# Reading an antibody interface with a bacterial glyoxalase

The target is a bacterial glyoxalase, possibly a single domain of the full protein.

Target sequence: MKLNAGIITSKLDETKKFYRDVLGFGVRFESDWYILLHTPDGNDEIAFLQPEHPGQAPVFQPAFNGKGVFLTIEVEDVDAEYKRIKELKIPVVVELKNEDWGDRHFAVVDPNGIGIDFVKHTAPGS

The binder is an antibody Fv, starting from these variable domains: VH: EVKLLESGGGLVQPGGSQKLSCAASGFTFSDYEMSWVRQAPGKGLEWIGEIRAVNGNANYTPSLKDKFIISRDNAKNTLYLQMSKVRSEDTALYYCARVKNSLMDYWGQGTTLTVSS VL: DIVMTQAAFSNPVTLGTSASISCRSSKSLLGFKGIIFLYWYLQKPGQSPQLLIYQGSKRASGVPDRFSSSGSGTDFTLRISRVEAEDVGVYYCAQGKEFPFTFGGGTKLEIK

Predicted starting complex, target first:
Amino acid sequence: MKLNAGIITSKLDETKKFYRDVLGFGVRFESDWYILLHTPDGNDEIAFLQPEHPGQAPVFQPAFNGKGVFLTIEVEDVDAEYKRIKELKIPVVVELKNEDWGDRHFAVVDPNGIGIDFVKHTAPGS
Amino acid sequence: EVKLLESGGGLVQPGGSQKLSCAASGFTFSDYEMSWVRQAPGKGLEWIGEIRAVNGNANYTPSLKDKFIISRDNAKNTLYLQMSKVRSEDTALYYCARVKNSLMDYWGQGTTLTVSS
Amino acid sequence: DIVMTQAAFSNPVTLGTSASISCRSSKSLLGFKGIIFLYWYLQKPGQSPQLLIYQGSKRASGVPDRFSSSGSGTDFTLRISRVEAEDVGVYYCAQGKEFPFTFGGGTKLEIK
């Protein structure tokens, strides 16, 4: 069993540019109404789709409303990722920090309002 | 209109290093993934790897990882393949290709690497 | 890794008749909404590969309509109706479903 998310958005071009150019994702497939992106290592995928596409069942037609979804991206070196994101001048919405439960992370927001949480899972006090 | 021109091939000694180049024109280079593919004499096509458009991340055929390094210079519209510790089995025609939708849609003419025995 | 399997040679054909070239993948190449991550290339003698078919069945620009491809998720057939002398070469199937991208071993089209 494999899982990926599909996000229904009218901002396909902006989303493609952000994930490709800022997050380093690759494009596995795209058309005028559908984009399949993969993580830099190629192992995981996420899709973005135009709203109200007549080839989709009704449950898959309404646009994402911009709230209540975030992605966790585990990285080997979250400090290096933070520096890279800062050099690209991307606004950081959660400052790089250690959490009490052991995570070291920071977050940005994609063009759709989806939080992108870059995380290194660590023991407390690492 | 899309043009890809490989260069940098030639004769190399076993154990040596070589860097191949691919000059791109006729499209916005920084918008596309790029790939290297090779073909040994009388053999089929072998995918070497693919590099992302902007951030330099690359994926490789596992047996070639750490031996070959794909890089790019978007300001120069150039794709590179750095090869190290080459062996006679690396003798091949090396193609660069533009990638769209996981498809290598335009290919160069290739440049030949010959590893002398 | 997805293994792509082709016979090294087609059954020899007479000019003007039909040829078929088979390809099998070790894993389904079917994606979302019937998208198929299968591609066909022709390598004519002394040339680089050229794209014939993408997304399982769509002809690339400039490819004659006598080329067609059909298949399920793992079994694919390239069909050439009315074979011409210029169709001689090696036909490769390839997959773009997952890394590493892989090619079949190639099928040489033979004409009687």
């Amino acid at each position: 069993m494999k899982l990926n998310a599909g996000i229904i958005t009218s901002k396909l071009d902006e989303t493609k540019k952000f994930y490709r150019d800022v997050l380093g994702f690759g494009v596995r497939f795209e058309s005028d109404w559908y984009i399949l992106l993969h993580t830099p290592d190629g192992n995981d995928e996420i899709a973005f789709l135009q709203p109200e596409h007549p080839g989709q069942a009704p449950v898959f037609q309404p646009a994402f409303n911009g709230k209540g979804v975030f992605l966790t991206i585990e990285v080997e070196d979250v400090d290096a990722e933070y520096k890279r994101i800062k050099e690209l001048k991307i606004p950081v919405v959660v400052e790089l920090k250690n959490e009490d439960w052991g995570d070291r992370h920071f977050a940005v927001v994609d063009p759709n309002g989806i939080g992108i949480d870059f995380v290194k899972h660590t023991a407390p006090g690492s | 209109e899309v043009k890809l021109l490989e260069s940098g091939g030639g004769l190399v000694q076993p154990g040596g290093s070589q860097k191949l180049s691919c000059a791109a024109s006729g499209f916005t280079f920084s918008d596309y993934e790029m790939s290297w593919v090779r073909q040994a004499p009388g053999k089929g096509l072998e995918w070497i790897g693919e590099i992302r458009a902007v951030n330099g991340n690359a994926n490789y055929t596992p047996s070639l990882k750490d031996k070959f390094i794909i890089s790019r210079d978007n300001a120069k519209n150039t794709l590179y393949l750095q090869m190290s510790k080459v062996r006679s089995e690396d003798t091949a025609l090396y193609y660069c290709a533009r990638v769209k939708n996981s498809l290598m849609d335009y290919w160069g003419q290739g440049t030949t690497l010959t590893v002398s025995s | 890794d997805i293994v792509m399997t082709q016979a090294a040679f087609s059954n020899p054909v007479t000019l003007g008749t039909s040829a078929s070239i088979s390809c099998r993948s070790s894993k389904s190449l079917l994606g979302f909404k019937g998208i198929i991550f299968l591609y066909w290339y022709l390598q004519k003698p002394g040339q680089s590969p050229q794209l014939l078919i993408y997304q399982g069945s769509k002809r690339a620009s400039g490819v004659p309509d006598r080329f067609s491809s059909s298949g399920s998720g793992t079994d694919f057939t390239l069909r050439i109706s009315r074979v011409e002398a210029e169709d001689v070469g090696v036909y490769y199937c390839a997959q773009g479903k997952e890394f590493p991208f892989t090619f079949g071993g190639g099928t040489k089209l033979e004409i009687k």

Binder residues carry H: for the heavy chain or L: for the light chain, and target residues have no prefix. Numbering is sequential along each chain, not by an antibody scheme.

The site spans helical residues R20 and D21, a strand from G26 to E30, further strand residues Y34, H38 and L49, and loop residues including G24, W33, Q56 and P40 to G42.

All structures and outcomes here are a model's predictions, plausible but never measured. Each mutant is built on and compared with the working design, the best one so far.

## 1. H:N57Y and L:K33F

Replacing N with Y at position H:57 and K with F at position L:33 gives higher predicted affinity. H:Y57 keeps the asparagine's contact with P40 and also reaches G24. L:K33 lay against W33 and hydrogen-bonded to Q56 and the G55 backbone, whereas L:F33 nestles among W33, Y34, L49 and Q56.

Elsewhere, L:F32 loses W33 and Y34, and L:E98 loses a salt bridge to K2. Covering nonpolar surface with rings probably outweighs these losses, though neither replacement can be credited alone. Both enter the working design.

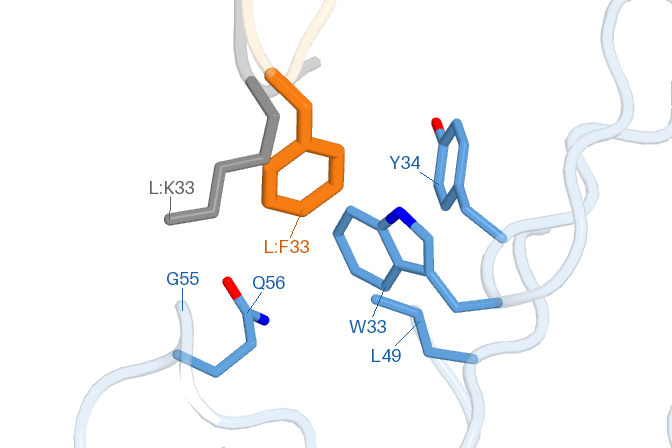
K to F at position L:33, with the old side chain gray, the new one orange, and target residues W33, Y34, L49, G55 and Q56 blue. Here and below, any dashes link polar atoms that lie close in one sampled model; the text follows the consensus of the predictions, so the two can differ.

## 2. H:R52F and L:F32T

This mutant combines R to F at position H:52 with F to T at position L:32, and is a poorer predicted binder. H:R52 touched G26 and hydrogen-bonded to the P40 backbone. The phenylalanine instead lies against F25, G26, H38 and P40, and H:N59 loses its hydrogen bond to the D41 backbone. L:T32 gives up N4 and only grazes Y34. Either change could be responsible, and neither is kept.

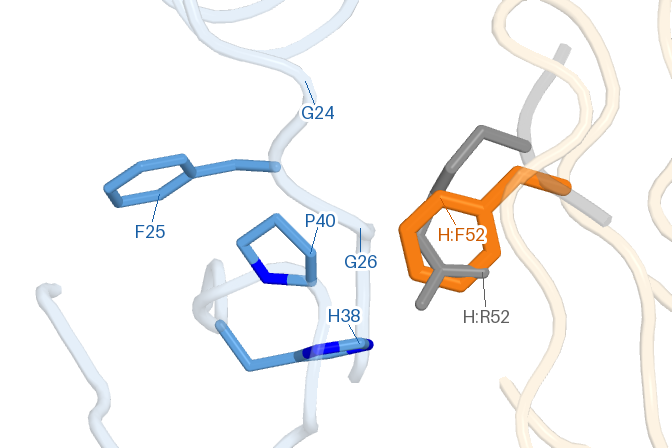
R to F at position H:52, with G24, F25, G26, H38 and P40.

## 3. L:G96Y

G to Y at position L:96 is expected to hurt. Both residues make only marginal contact with R28 from CDR-L3, but in the mutant H:N101 loses its packing against F29 and its hydrogen bond to the E30 backbone. A large ring in place of glycine may displace the neighbouring CDR-H3. Glycine stays.

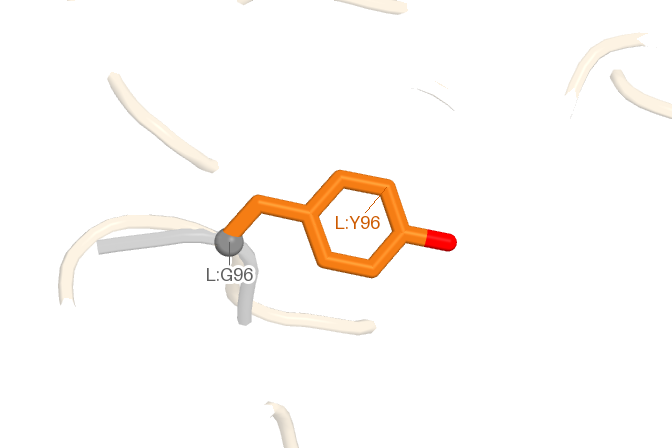
G to Y at position L:96, with no target residue near enough to draw.

## 4. H:V54P

With V to P at position H:54, predicted affinity is essentially unchanged. Valine in this CDR-H2 position rests on D21, and proline touches both R20 and D21. Either compact side chain seems adequate beside the helix, so the extra contact brings no clear benefit. The working design retains valine.

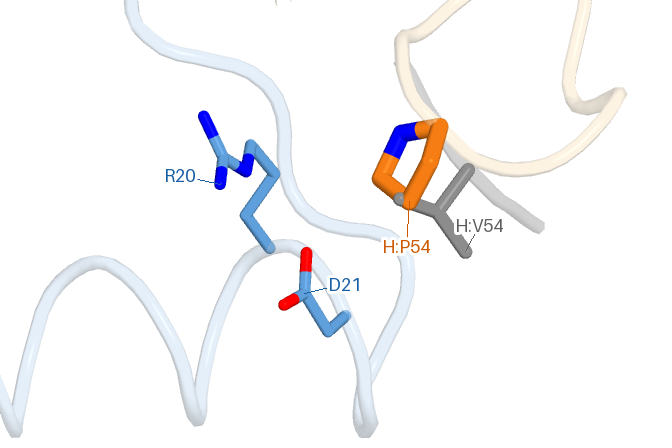
V to P at position H:54, beside R20 and D21.

## 5. H:R52L

R to L at position H:52 makes a better predicted binder. Leucine keeps the G26 contact and packs against P40, where arginine made a backbone hydrogen bond. H:Y57 and H:N59 now rest against D41, although H:N59 loses its hydrogen bond there.

Glycine and proline offer a fairly nonpolar surface, which leucine can probably cover without the cost of stripping water from a charge. This replacement is tested alone, so the gain belongs to it, and it is carried forward.

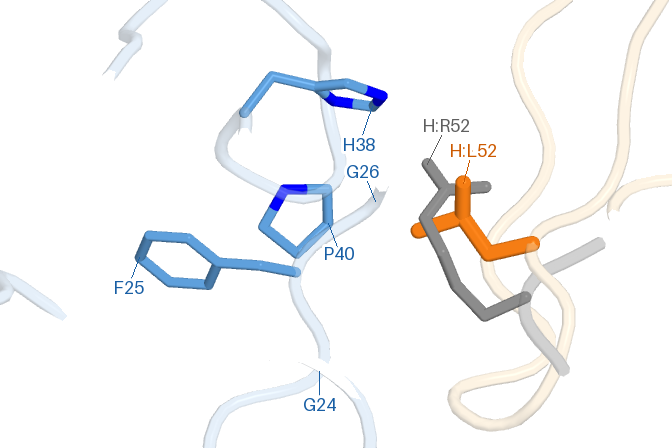
R to L at position H:52, with G24, F25, G26, H38 and P40.

## 6. L:L38F and L:F99Y

Together, L to F at position L:38 and F to Y at position L:99 are expected to help. L:Y99 preserves the ring's contacts with H38 and G42 and adds D41, and its hydroxyl may suit this polar loop. Position L:38 has no persistent target contact before or after, so any contribution is presumably indirect. Their effects cannot be separated, and both join the working design.

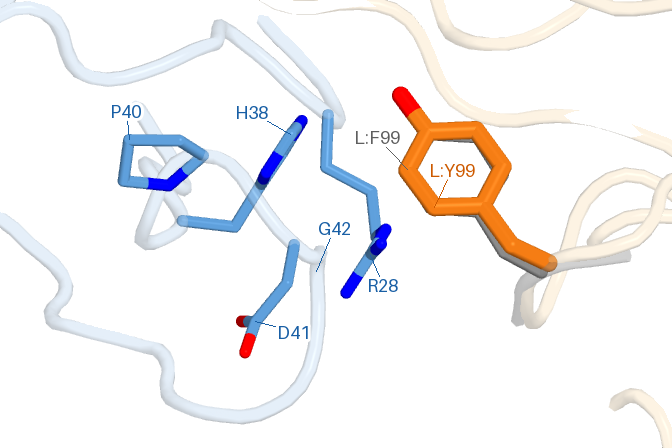
F to Y at position L:99, with R28, H38, P40, D41 and G42.

## 7. H:L52I and H:Y57Q

After L to I at position H:52 and Y to Q at position H:57, predicted affinity is lower. Isoleucine touches G26 and P40 just as leucine does, while glutamine keeps P40 but loses D41. Removing the broad tyrosine ring is a plausible cause, though isoleucine's branching near the backbone could also fit less well. Both are discarded.

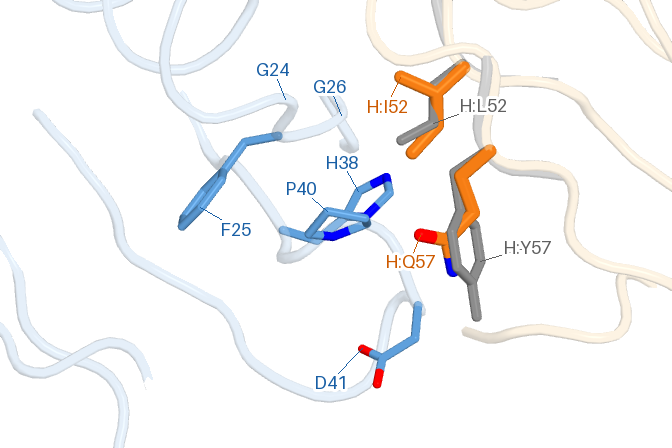
L to I at position H:52 and Y to Q at position H:57, near G26, P40 and D41.

## 8. H:L52Q and H:Y57F

Pairing L to Q at position H:52 with Y to F at position H:57 yields a far poorer predicted binder. H:F57 still covers P40 and D41. H:Q52, however, loses leucine's packing on G26 and P40 and merely brushes F25, G26, V27 and H38. H:E33 also loses its hydrogen bond to the V27 backbone, and H:K100 comes close to the similarly charged K16.

A polar amide without good partners may unsettle this patch, although the missing tyrosine hydroxyl could matter too. The working design is unchanged.

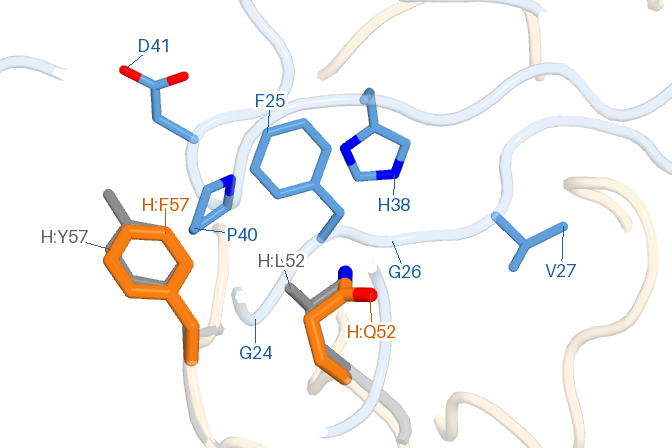
L to Q at position H:52 and Y to F at position H:57, near F25, G26, V27, H38, P40 and D41.

## 9. H:N55S and L:F101H

N to S at position H:55 comes with F to H at position L:101, and predicted affinity is higher. Serine stays against G24 but lacks asparagine's hydrogen bond to its backbone. Neither residue at L:101, in CDR-L3, touches the target consistently. The contacts do not explain this gain. Both replacements are carried forward.

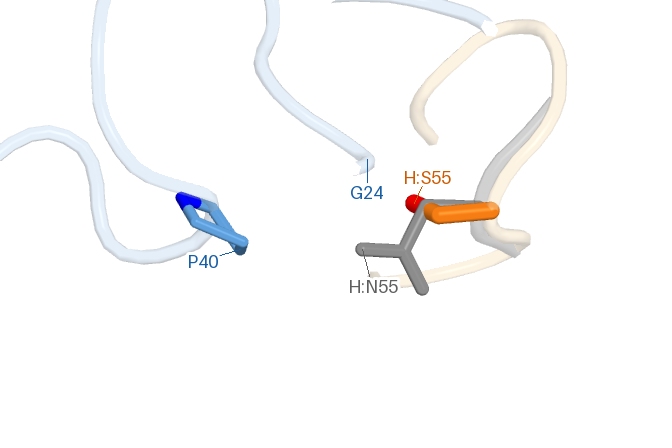
N to S at position H:55, with G24 and P40.

## 10. H:D31S and H:S55D

The combination of D to S at position H:31 and S to D at position H:55 is expected to hurt. H:D31, in CDR-H1, forms a salt bridge with R20, which the neutral serine hardly reaches. H:D55 loses the G24 contact, perhaps because a carboxylate prefers to remain in water. Either loss could account for the result, and neither replacement is adopted.

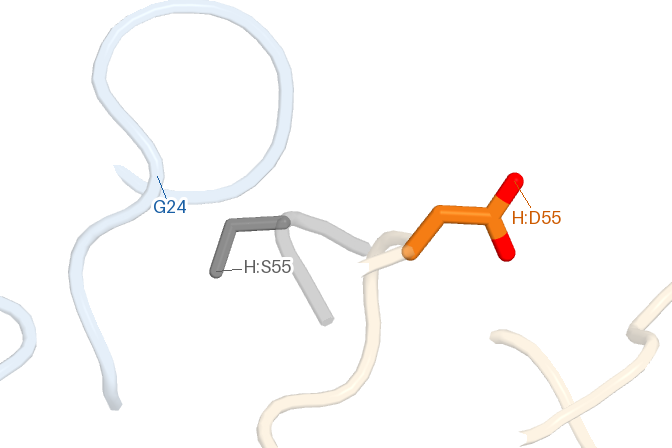
S to D at position H:55, with G24.

## 11. H:E33I and L:F33I

Changing E to I at position H:33 and F to I at position L:33 leaves predicted affinity about the same. H:I33 cannot make glutamate's hydrogen bond to the V27 backbone, and L:I33 holds W33 and Y34 but loses L49 and Q56.

Meanwhile, H:S55 gains a hydrogen bond to the G24 backbone, and the backbones of H:S102 and R28 form another. These gains may offset the losses. The working design keeps H:E33 and L:F33.

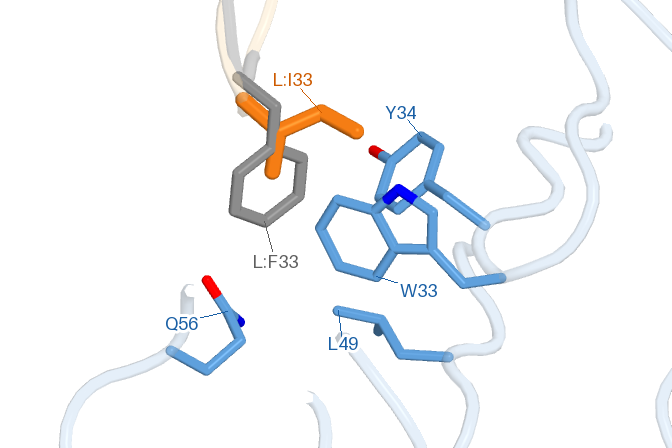
F to I at position L:33, with W33, Y34, L49 and Q56.

## 12. L:F32V

F to V at position L:32 is expected to make little difference. Phenylalanine leans on N4, whereas valine leans on Y34. This CDR-L1 position apparently can trade one packing partner for another. Phenylalanine remains in place.

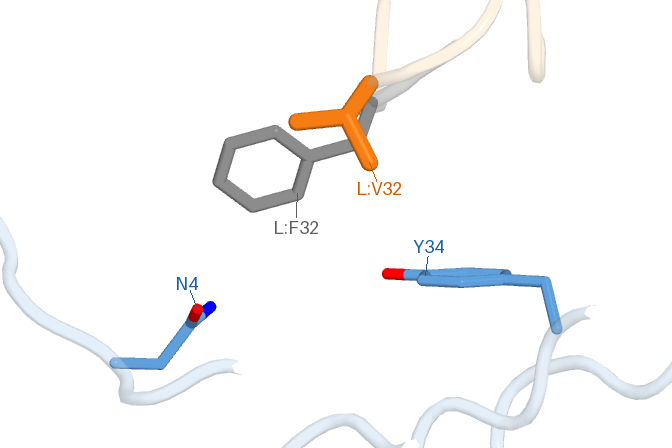
F to V at position L:32, with N4 and Y34.

## 13. L:I35V

The mutant with I to V at position L:35 is a comparable predicted binder. Both side chains sit against F29 and Y34, which suggests that isoleucine's extra carbon adds little on this aromatic patch. The replacement is not kept.

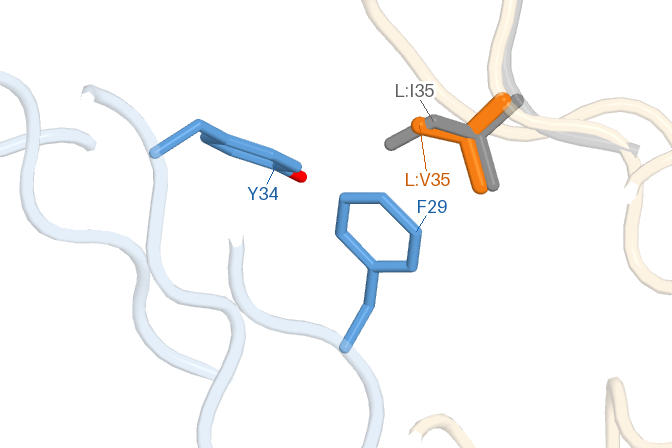
I to V at position L:35, with F29 and Y34.

## 14. H:L52F and H:S55V

With L to F at position H:52 and S to V at position H:55, predicted affinity is lower. Phenylalanine adds G24, F25 and H38 to leucine's contacts, and valine touches G24 as serine did. H:Y57 gains G24, but H:Y57, H:N59 and L:Y99 all lose D41.

The bulkier ring may push these neighbours away from the D41 loop. Mutant 2 also had H:F52 and a lower predicted affinity, but each case includes a second replacement. Neither change is retained.

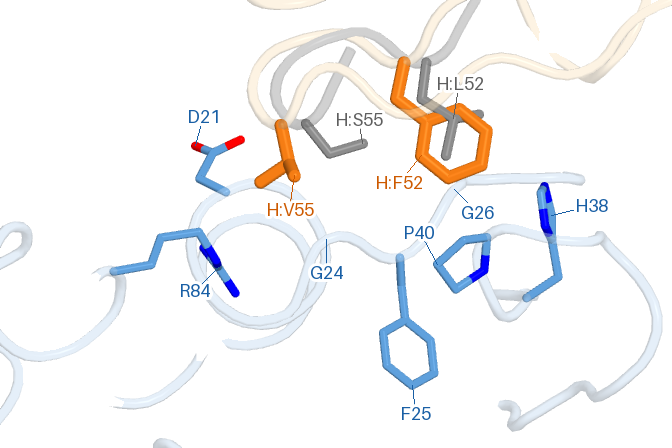
L to F at position H:52 and S to V at position H:55, near G24, F25, G26, H38 and P40.

## The final design

The best design is mutant 9, a far better predicted binder than the start, with a confidently modelled interface. It carries H:R52L, H:N55S, H:N57Y, L:K33F, L:L38F, L:F99Y and L:F101H.

Final sequences: VH: EVKLLESGGGLVQPGGSQKLSCAASGFTFSDYEMSWVRQAPGKGLEWIGEILAVSGYANYTPSLKDKFIISRDNAKNTLYLQMSKVRSEDTALYYCARVKNSLMDYWGQGTTLTVSS VL: DIVMTQAAFSNPVTLGTSASISCRSSKSLLGFFGIIFFYWYLQKPGQSPQLLIYQGSKRASGVPDRFSSSGSGTDFTLRISRVEAEDVGVYYCAQGKEYPHTFGGGTKLEIK

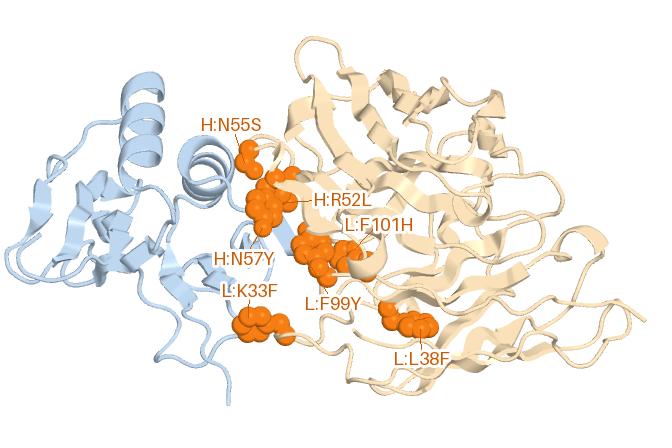
The final complex, with the target pale blue, the binder pale orange, and side chains that differ from the start as orange spheres.

## What this target wants

Around G26 and the P40 to G42 loop, the predictions favor a medium-sized nonpolar side chain at H:52, specifically leucine, with tyrosines at H:57 and L:99 and a backbone hydrogen bond from H:N59. Leucine has the clearest support, since each tyrosine arrived with another replacement.

On the aromatic patch of F29, W33 and Y34, they favor hydrophobic CDR-L1 residues: L:F33, L:I35 and L:F37. Exact size seems less important here, as valine is tolerated at L:35 and at nearby L:32.

Polar contacts complete the modelled interface. H:D31 pairs with R20 and H:K100 with E30, while H:E33, H:N101 and H:S102 hydrogen-bond to the strand's backbone. Small, neutral H:S55 sits against G24.

The predictions disfavor tyrosine in place of L:G96. From paired replacements, they also caution against F, Q or I at H:52, giving up H:Y57, removing the charge at H:31, and placing D or V at H:55. Overall, they favor side chains that fit alongside their neighbours over those that simply touch more of the target.